# Side-chain swaps in a minibinder for a Herpetosiphon HTH protein

The starting design is a helical minibinder of 84 residues, modelled with its first and third helices against an HTH cro/C1-type domain-containing protein from Herpetosiphon.

Target sequence: MSKRIFRNNLDEIMWRRKIQVTDLSKLTNISQSRISAIKNNPYINLTSDTIARFCEALGISLADFGDLVEIEENPESKIELAHLTAA

Starting binder: SVNDRFVEIVDETTATAGILSFAGDKEGLRAVLERGYAEFAELQPEDAIADVEFLRDAALGYVDDPADREMVTEVAAEMIRELQ

Predicted complex (target, then binder):
Amino acid sequence: MSKRIFRNNLDEIMWRRKIQVTDLSKLTNISQSRISAIKNNPYINLTSDTIARFCEALGISLADFGDLVEIEENPESKIELAHLTAA
Amino acid sequence: SVNDRFVEIVDETTATAGILSFAGDKEGLRAVLERGYAEFAELQPEDAIADVEFLRDAALGYVDDPADREMVTEVAAEMIRELQ
């Protein structure tokens, strides 16, 4: 069995555009700490308001901001996902 | 840095919550949530409520059981009431 989860592209977007955490914080009114957590964990659960703030500030579509990716629904995939973000 | 510590708390809390929820460990789950929210309440006091809400939403991404999802929300609400 598989399911789809959201993966955000924020780190890639910031890298490509040379946008720093401090700059994006000013543009979105989202704290630097939260932006750091979001860019370092592409699978982090986000509210629609947060997604909208990023898309508006960056001038991008929802499709640019992230993608649905398939994962196996089992104990190992949840543990692997947590480990990928804990590095 | 504060940002690094913030990321560590998010990663540890969410990963551990997911593991404990999957294992059915209700007492462990409550404990890790209480710890994570309390750490955020101290880390950036001026933003404590917003940070606790952020951690609640992040933890919900790792917890599927309906009762456990209610616990994630309820423990956050308890901390927020203490901060007001």
């Amino acid at each position: 069995m598989s399911k789809r989860i959201f993966r955000n592209n924020l780190d890639e977007i910031m890298w490509r555009r040379k946008i720093q955490v401090t700059d994006l914080s000013k543009l979105t009114n989202i704290s630097q700490s939260r932006i750091s957590a979001i860019k370092n964990n592409p699978y982090i659960n986000l509210t629609s308001d947060t997604i909208a703030r990023f898309c508006e500030a960056l001038g991008i579509s929802l499709a640019d901001f992230g993608d649905l990716v398939e994962i196996e629904e089992n104990p190992e995939s949840k543990i692997e996902l947590a480990h990928l973000t804990a590095a | 840095s504060v940002n690094d510590r913030f990321v560590e708390i998010v990663d540890e809390t969410t990963a551990t919550a997911g593991i404990l929820s999957f294992a059915g460990d209700k007492e462990g789950l409550r404990a890790v949530l209480e710890r994570g929210y309390a750490e955020f309440a101290e880390l950036q006091p001026e933003d404590a409520i917003a940070d606790v809400e952020f951690l609640r939403d992040a933890a919900l991404g790792y917890v599927d059981d309906p009762a456990d999802r209610e616990m994630v929300t309820e423990v956050a609400a308890e901390m927020i009431r203490e901060l007001q």

On binder helix 1, N3, F6 and V7 rest against the target helix spanning Q32 to A37, while D11, A15 and F22 reach the target's C-terminal region. On binder helix 3, F54 lies against target R34, A37, I38 and I44, and A58 also meets I44. Polar links join binder N3 and Q44 to target S33, binder D57 to N45, binder Y62 to T85 and binder D64 to K78.

All structures and binding effects described here come from computational prediction, not from experiment. Each step makes one or more swaps in the template, the best design so far, and is judged against it.

## Step 1: D57Q, A58E and D64L

Binder D57 makes a backbone hydrogen bond to target N45, A58 sits against I44, and loop residue D64 pairs with K78. With all three swapped, the design is predicted to bind far worse, and the template stands. No reliable pose emerges. A glutamate pressed against hydrophobic I44 is a plausible cause, although the other swaps may contribute.

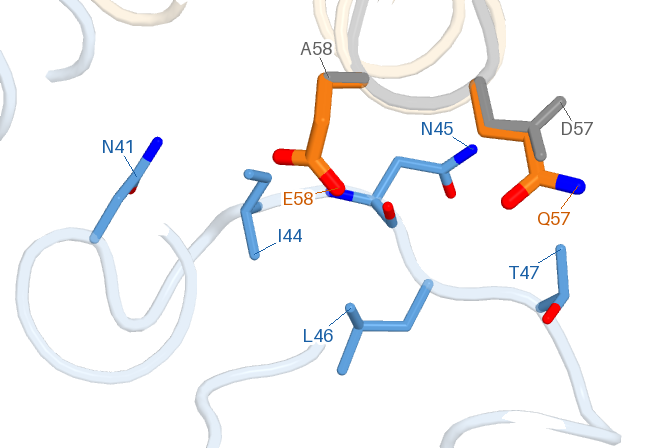
D57Q and A58E, overlaid on the earlier pose near target I44 and N45, with old side chains gray, new ones orange and target residues blue. Throughout, dashed lines are the polar contacts of just the one model drawn; the description keeps to bonds found in a majority of the models.

## Step 2: F22N

The ring of binder F22, on helix 1, rests on target P75. Asparagine here is expected to enhance affinity, and this variant becomes the template. N22 keeps the contact and adds a hydrogen bond to the P75 backbone, while binder Y62 settles against I79. The gain may come from the amide, which offers a polar partner that a phenyl ring cannot.

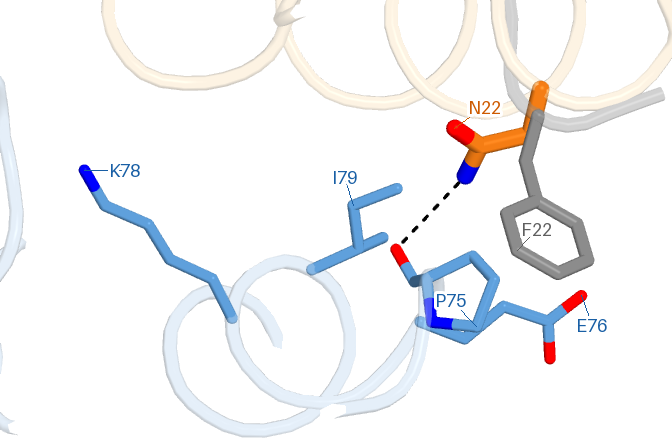
F22N beside target P75, E76, K78 and I79.

## Step 3: D64E

In the new template, binder D64 has no lasting contact with the target. Lengthening it to glutamate leaves predicted binding about the same, and the swap is not kept. E64 does form a salt bridge with target K3, but an exposed ion pair may barely repay the cost of shedding water and fixing flexible side chains.

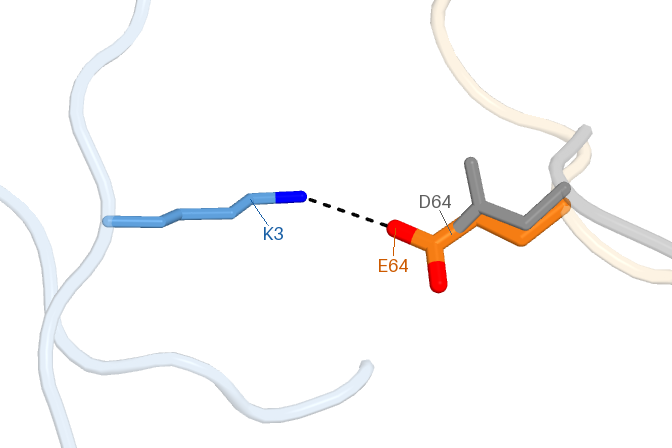
D64E with target K3.

## Step 4: A50E

Binder A50, on helix 3, only grazes target R34. Glutamate is expected to make little difference to affinity, so the template is unchanged. E50 forms a salt bridge with R34, but binder D47 already pairs with that arginine, which may leave little to gain.

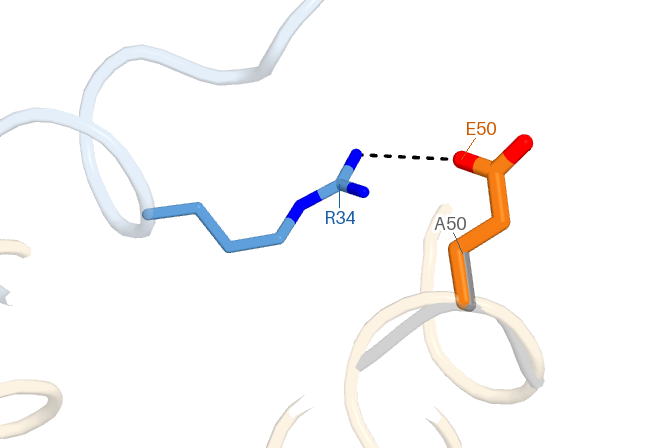
A50E with target R34.

## Step 5: A15V, D47E and A50E

Binder A15, on helix 1, lightly touches target I79 and H83. Loop residue D47 pairs with R34, which A50 brushes. The combination is predicted to bind better, and all three swaps enter the template.

V15 lightly contacts I79, A82 and H83, and both glutamates form salt bridges with R34. Since A50E alone had no clear effect, the benefit probably involves valine's extra hydrophobic surface, the longer reach of E47, or the swaps acting together.

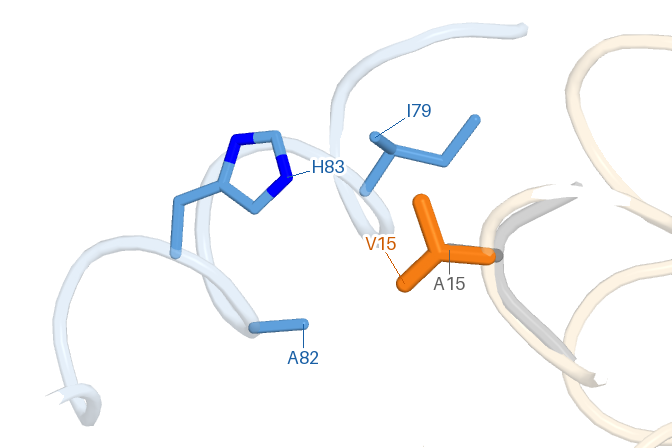
A15V facing target I79, A82 and H83.

## Step 6: N3E, F6M and L60R

Binder N3 lies against target Q32 and S33 and hydrogen-bonds to S33, including its backbone. F6 covers S33, R34 and A37, while L60 on helix 3 skims N45. These swaps are expected to reduce affinity sharply and are discarded.

The complex can no longer be modelled with confidence. Glutamate cannot donate a hydrogen bond as asparagine does, and methionine lacks a flat ring, but the effects of the three swaps cannot be separated.

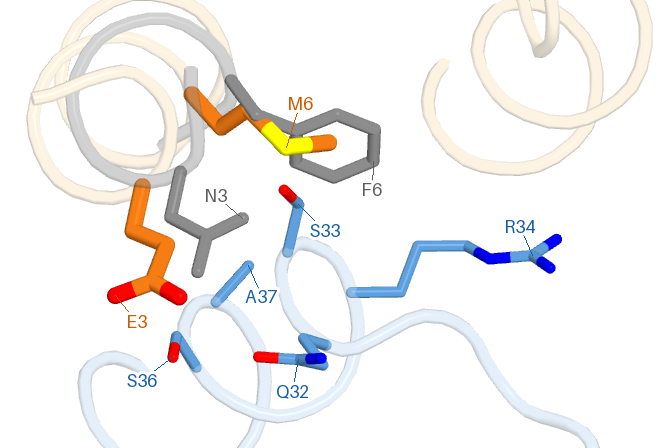
N3E and F6M along target Q32, S33, R34, S36 and A37.

## Step 7: D64E

Binder D64 still lacks a stable partner in the template from step 5. Predicted binding is again essentially unchanged by glutamate, and aspartate stays. The salt bridge to target K3 reappears, showing that an added contact need not improve a design.

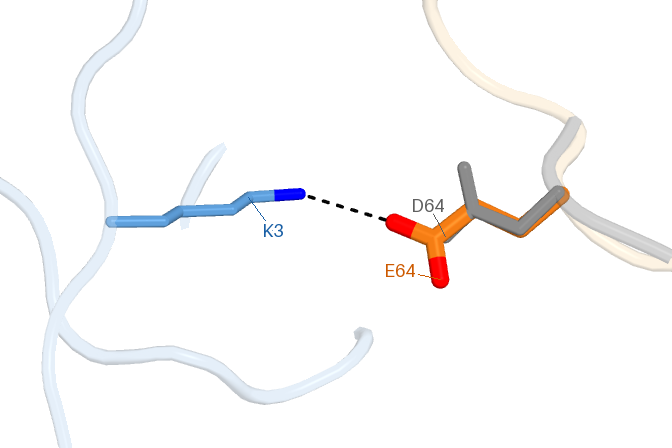
D64E and target K3.

## Step 8: F6Q and G61Q

Binder F6 lies across target S33, R34 and A37, and G61 on helix 3 hydrogen-bonds through its backbone to K78. The double swap is predicted to bind much worse and is dropped. Its placement on the target is uncertain. Glutamine gives up aromatic packing at position 6 and adds bulk at position 61, and either could unsettle the interface.

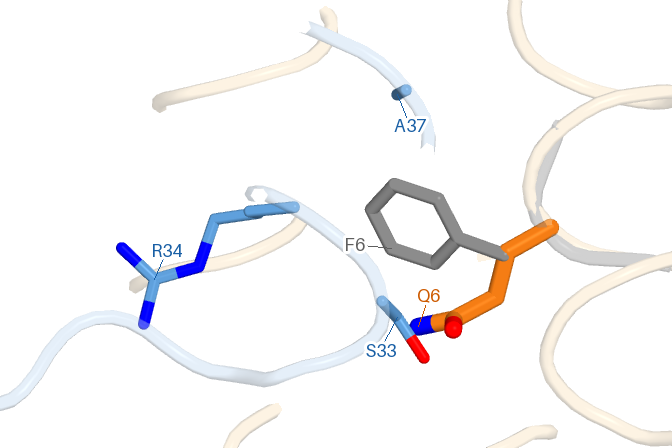
F6Q, overlaid on the earlier pose beside target S33, R34 and A37.

## Step 9: E8R

Binder E8, on helix 1, makes no persistent target contact. Reversing its charge is expected to leave affinity roughly as it is, and the template is retained. R8 finds no partner on the target either, which probably explains the indifference.

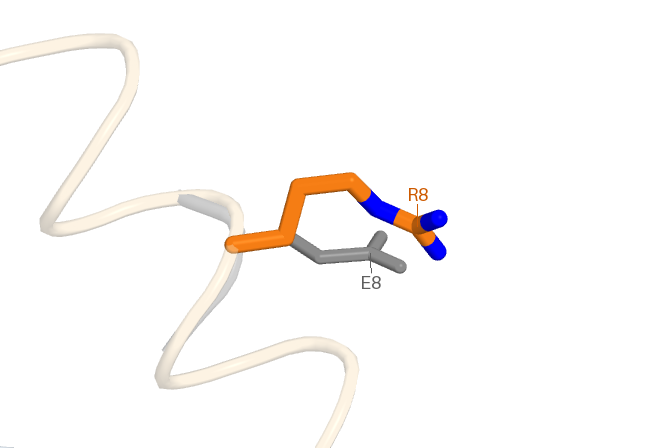
E8R, with no target residue near enough to show.

## Step 10: F6Y, N22L and Y62W

Binder F6 contacts target S33, R34 and A37, and N22 bonds to the P75 backbone. Y62, on helix 3, hydrogen-bonds to N41 and nestles against K78, I79 and A82. A large drop in affinity is predicted, and none of the swaps is kept.

Y6 preserves the old contacts. L22 touches P75 and I79 but loses the hydrogen bond, and W62 retains K78 and A82 but loses N41 and I79. New links from binder E47 to target S31 and from binder D64 to K78 do not compensate. The lost hydrogen bonds may matter, though the added hydroxyl at position 6 could also be costly.

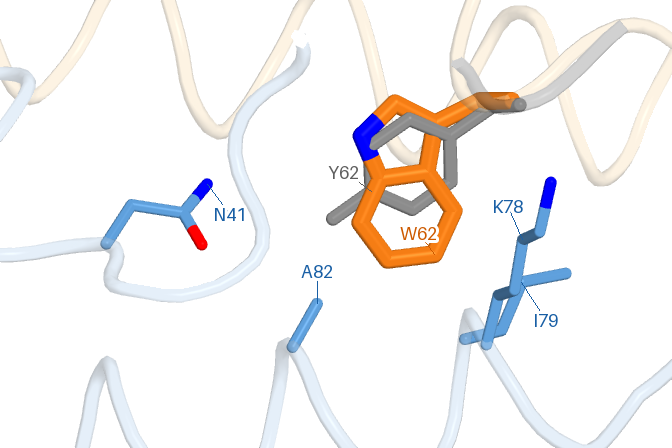
Y62W among target N41, K78, I79 and A82.

## Step 11: F6L, F54E and A58S

Binder F6 and F54 share target R34 and A37; F54 also reaches I38 and joins A58 against I44. This variant is predicted to bind far worse, so the template holds. No dependable pose is found. The swaps remove both rings and bring charged and polar groups to the isoleucines, probably dismantling the hydrophobic center of the interface.

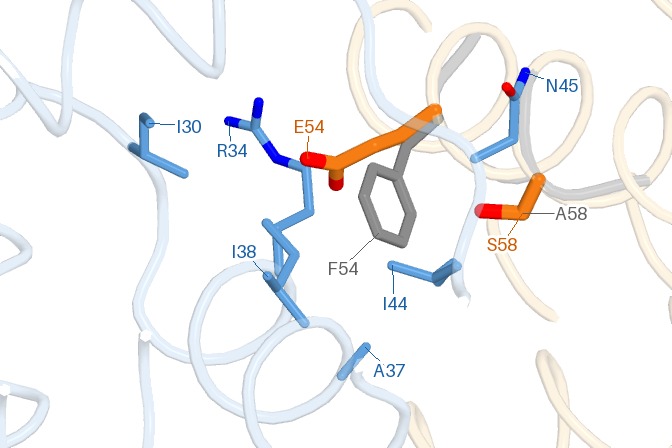
F54E and A58S, overlaid on the earlier pose near target R34, A37, I38 and I44.

## Step 12: V2N and G61N

Binder V2, at the start of helix 1, brushes target S33, and G61 makes its backbone bond to K78. Asparagine at both sites is expected to reduce affinity greatly, and the pair is rejected.

N2 still brushes S33. N61 keeps the K78 bond, touches N45 and bonds to the backbone of target Y43, but binder N22 loses its bond to P75. A side chain at position 61 may shift the binder enough to disturb distant contacts, although V2N cannot be excluded.

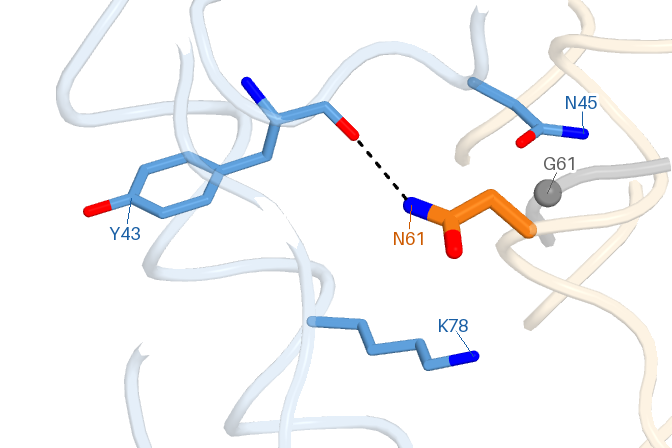
G61N with target Y43, N45 and K78.

## Step 13: D11N and F40V

Binder D11, on helix 1, just reaches target N40, whereas binder F40, on helix 2, has no regular target contact. Together the swaps are predicted to bind better, and both pass into the template.

N11 hydrogen-bonds to target N40, and binder I19 gains contact with I79. An amide can both donate and accept hydrogen bonds, which may suit N40. V40 remains off the interface but could contribute by altering the binder's internal packing.

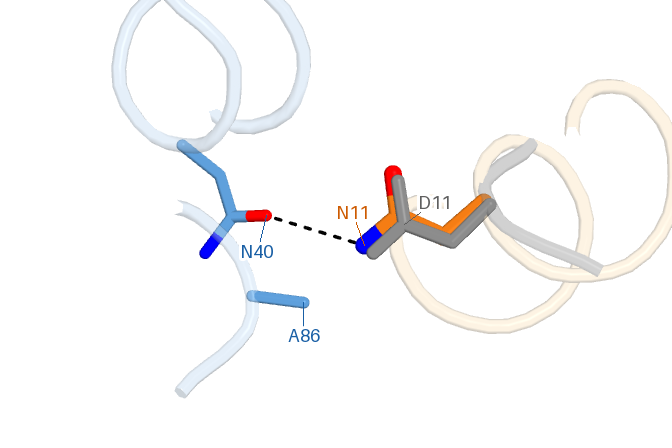
D11N near target N40 and A86.

## Step 14: N11V, D51E and G61H

Binder N11 bonds to target N40, D51 on helix 3 pairs with R34, and G61 bonds to K78. The expected result is much weaker binding, and the template is left alone. The model gives no trustworthy pose. Valine cannot make the side-chain bond to N40, glutamate may misplace the charge near R34, and histidine may crowd position 61.

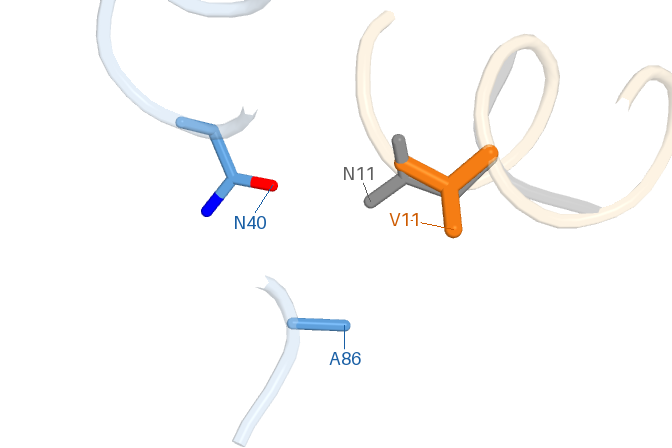
N11V, overlaid on the earlier pose near target N40 and A86.

## Step 15: E12A, D64E and I80K

Binder E12 on helix 1, D64 in the loop and I80 on helix 4 all lack consistent target contacts. Predicted affinity hardly moves, and the swaps are not adopted. A12 and K80 stay off the interface, while E64 once more pairs with target K3 without apparent benefit.

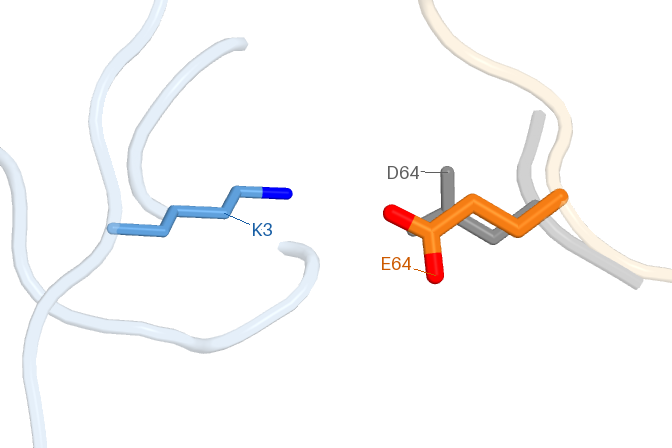
D64E alongside target K3.

## Step 16: I19L and E50T

Binder I19, on helix 1, rests against target I79, and E50 pairs with R34. The variant is predicted to bind worse and is set aside. L19 still meets I79, but T50 only skims R34. The lost salt bridge may count, yet adding it in step 4 changed little, so leucine's different shape could also be responsible.

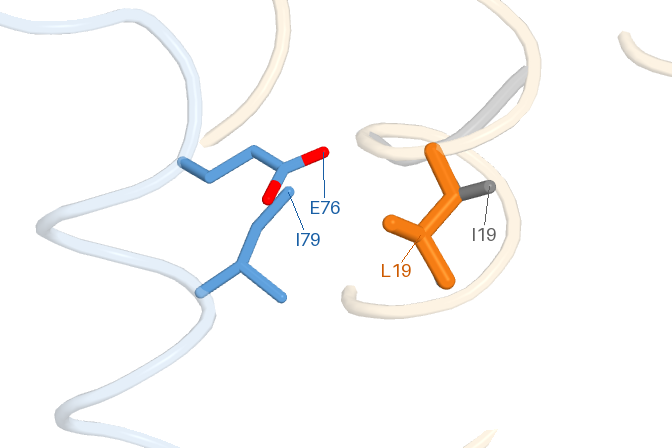
I19L near target E76 and I79.

## Step 17: R5E, E8R and T14S

Binder R5, E8 and T14 lie on helix 1 without sustained target contacts. Swapping them is expected to enhance affinity, and the variant becomes the template.

None of the new side chains engages the target, although binder V15 now sits more firmly against I79. E8R alone was neutral in step 9, and the contacts do not really explain this gain. A small adjustment of helix 1 is one possibility.

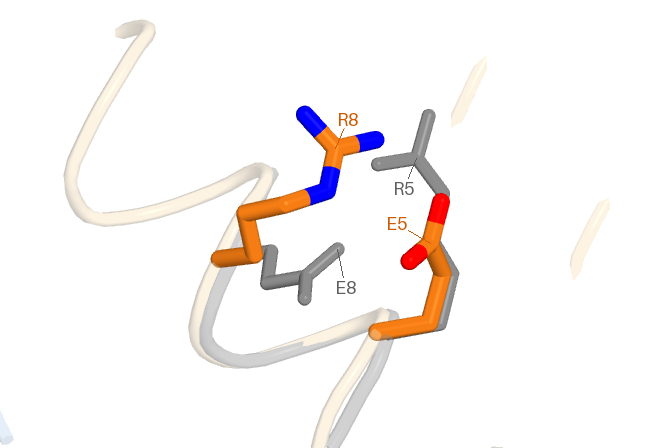
R5E and E8R, with no target residue close enough to appear.

## Step 18: E47N, G61E and Y62W

Binder E47 pairs with target R34, G61 bonds to K78, and Y62 bonds to N41 while contacting K78, I79 and A82. The design is predicted to bind far worse, and the template is kept. No credible pose remains. Losing the charge at position 47, filling the space at 61 and removing the hydroxyl at 62 could each play a part.

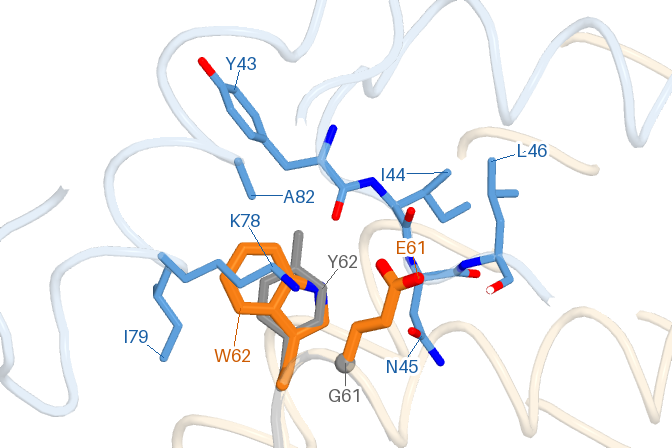
Y62W and G61E, overlaid on the earlier pose near target I44, N45, K78, I79 and A82.

## The final design and the target's preferences

The best design overall comes from step 17 and carries R5E, E8R, D11N, T14S, A15V, F22N, F40V, D47E and A50E. It is predicted to bind far better than the start, with a confidently modelled interface.

Final binder: SVNDEFVRIVNETSVTAGILSNAGDKEGLRAVLERGYAEVAELQPEEAIEDVEFLRDAALGYVDDPADREMVTEVAAEMIRELQ

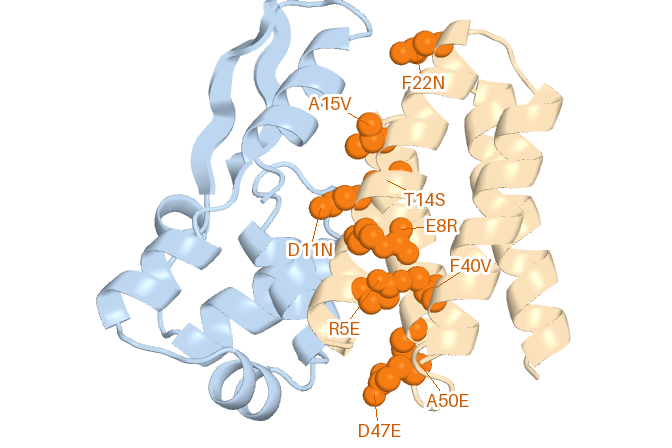
The final complex, with the target pale blue, the binder pale orange and side chains that differ from the start as orange spheres.

The predictions favor a hydrophobic center, with binder F6 and F54 over target R34 and A37, V7 beside S36 and A37, and small, nonpolar A58 against I44. A second patch gathers binder V15, I19 and Y62 around target I79, with Y62 also bonding to N41.

Around these patches, the models favor neutral hydrogen-bonding side chains: binder N3 and Q44 at target S33, N22 at the P75 backbone, and perhaps N11 near N40. Acidic binder residues 47 and 51 complement R34, and the backbones of D57 and G61 engage target N45 and K78. Of these choices, only N22 is supported by a swap made alone.

Extra salt bridges from binder position 50 or 64 bring no clear predicted gain by themselves. The predictions argue against replacing F6, giving position 61 a side chain, putting tryptophan at 62 or bringing charge against target I44, although each warning rests on swaps made in combination.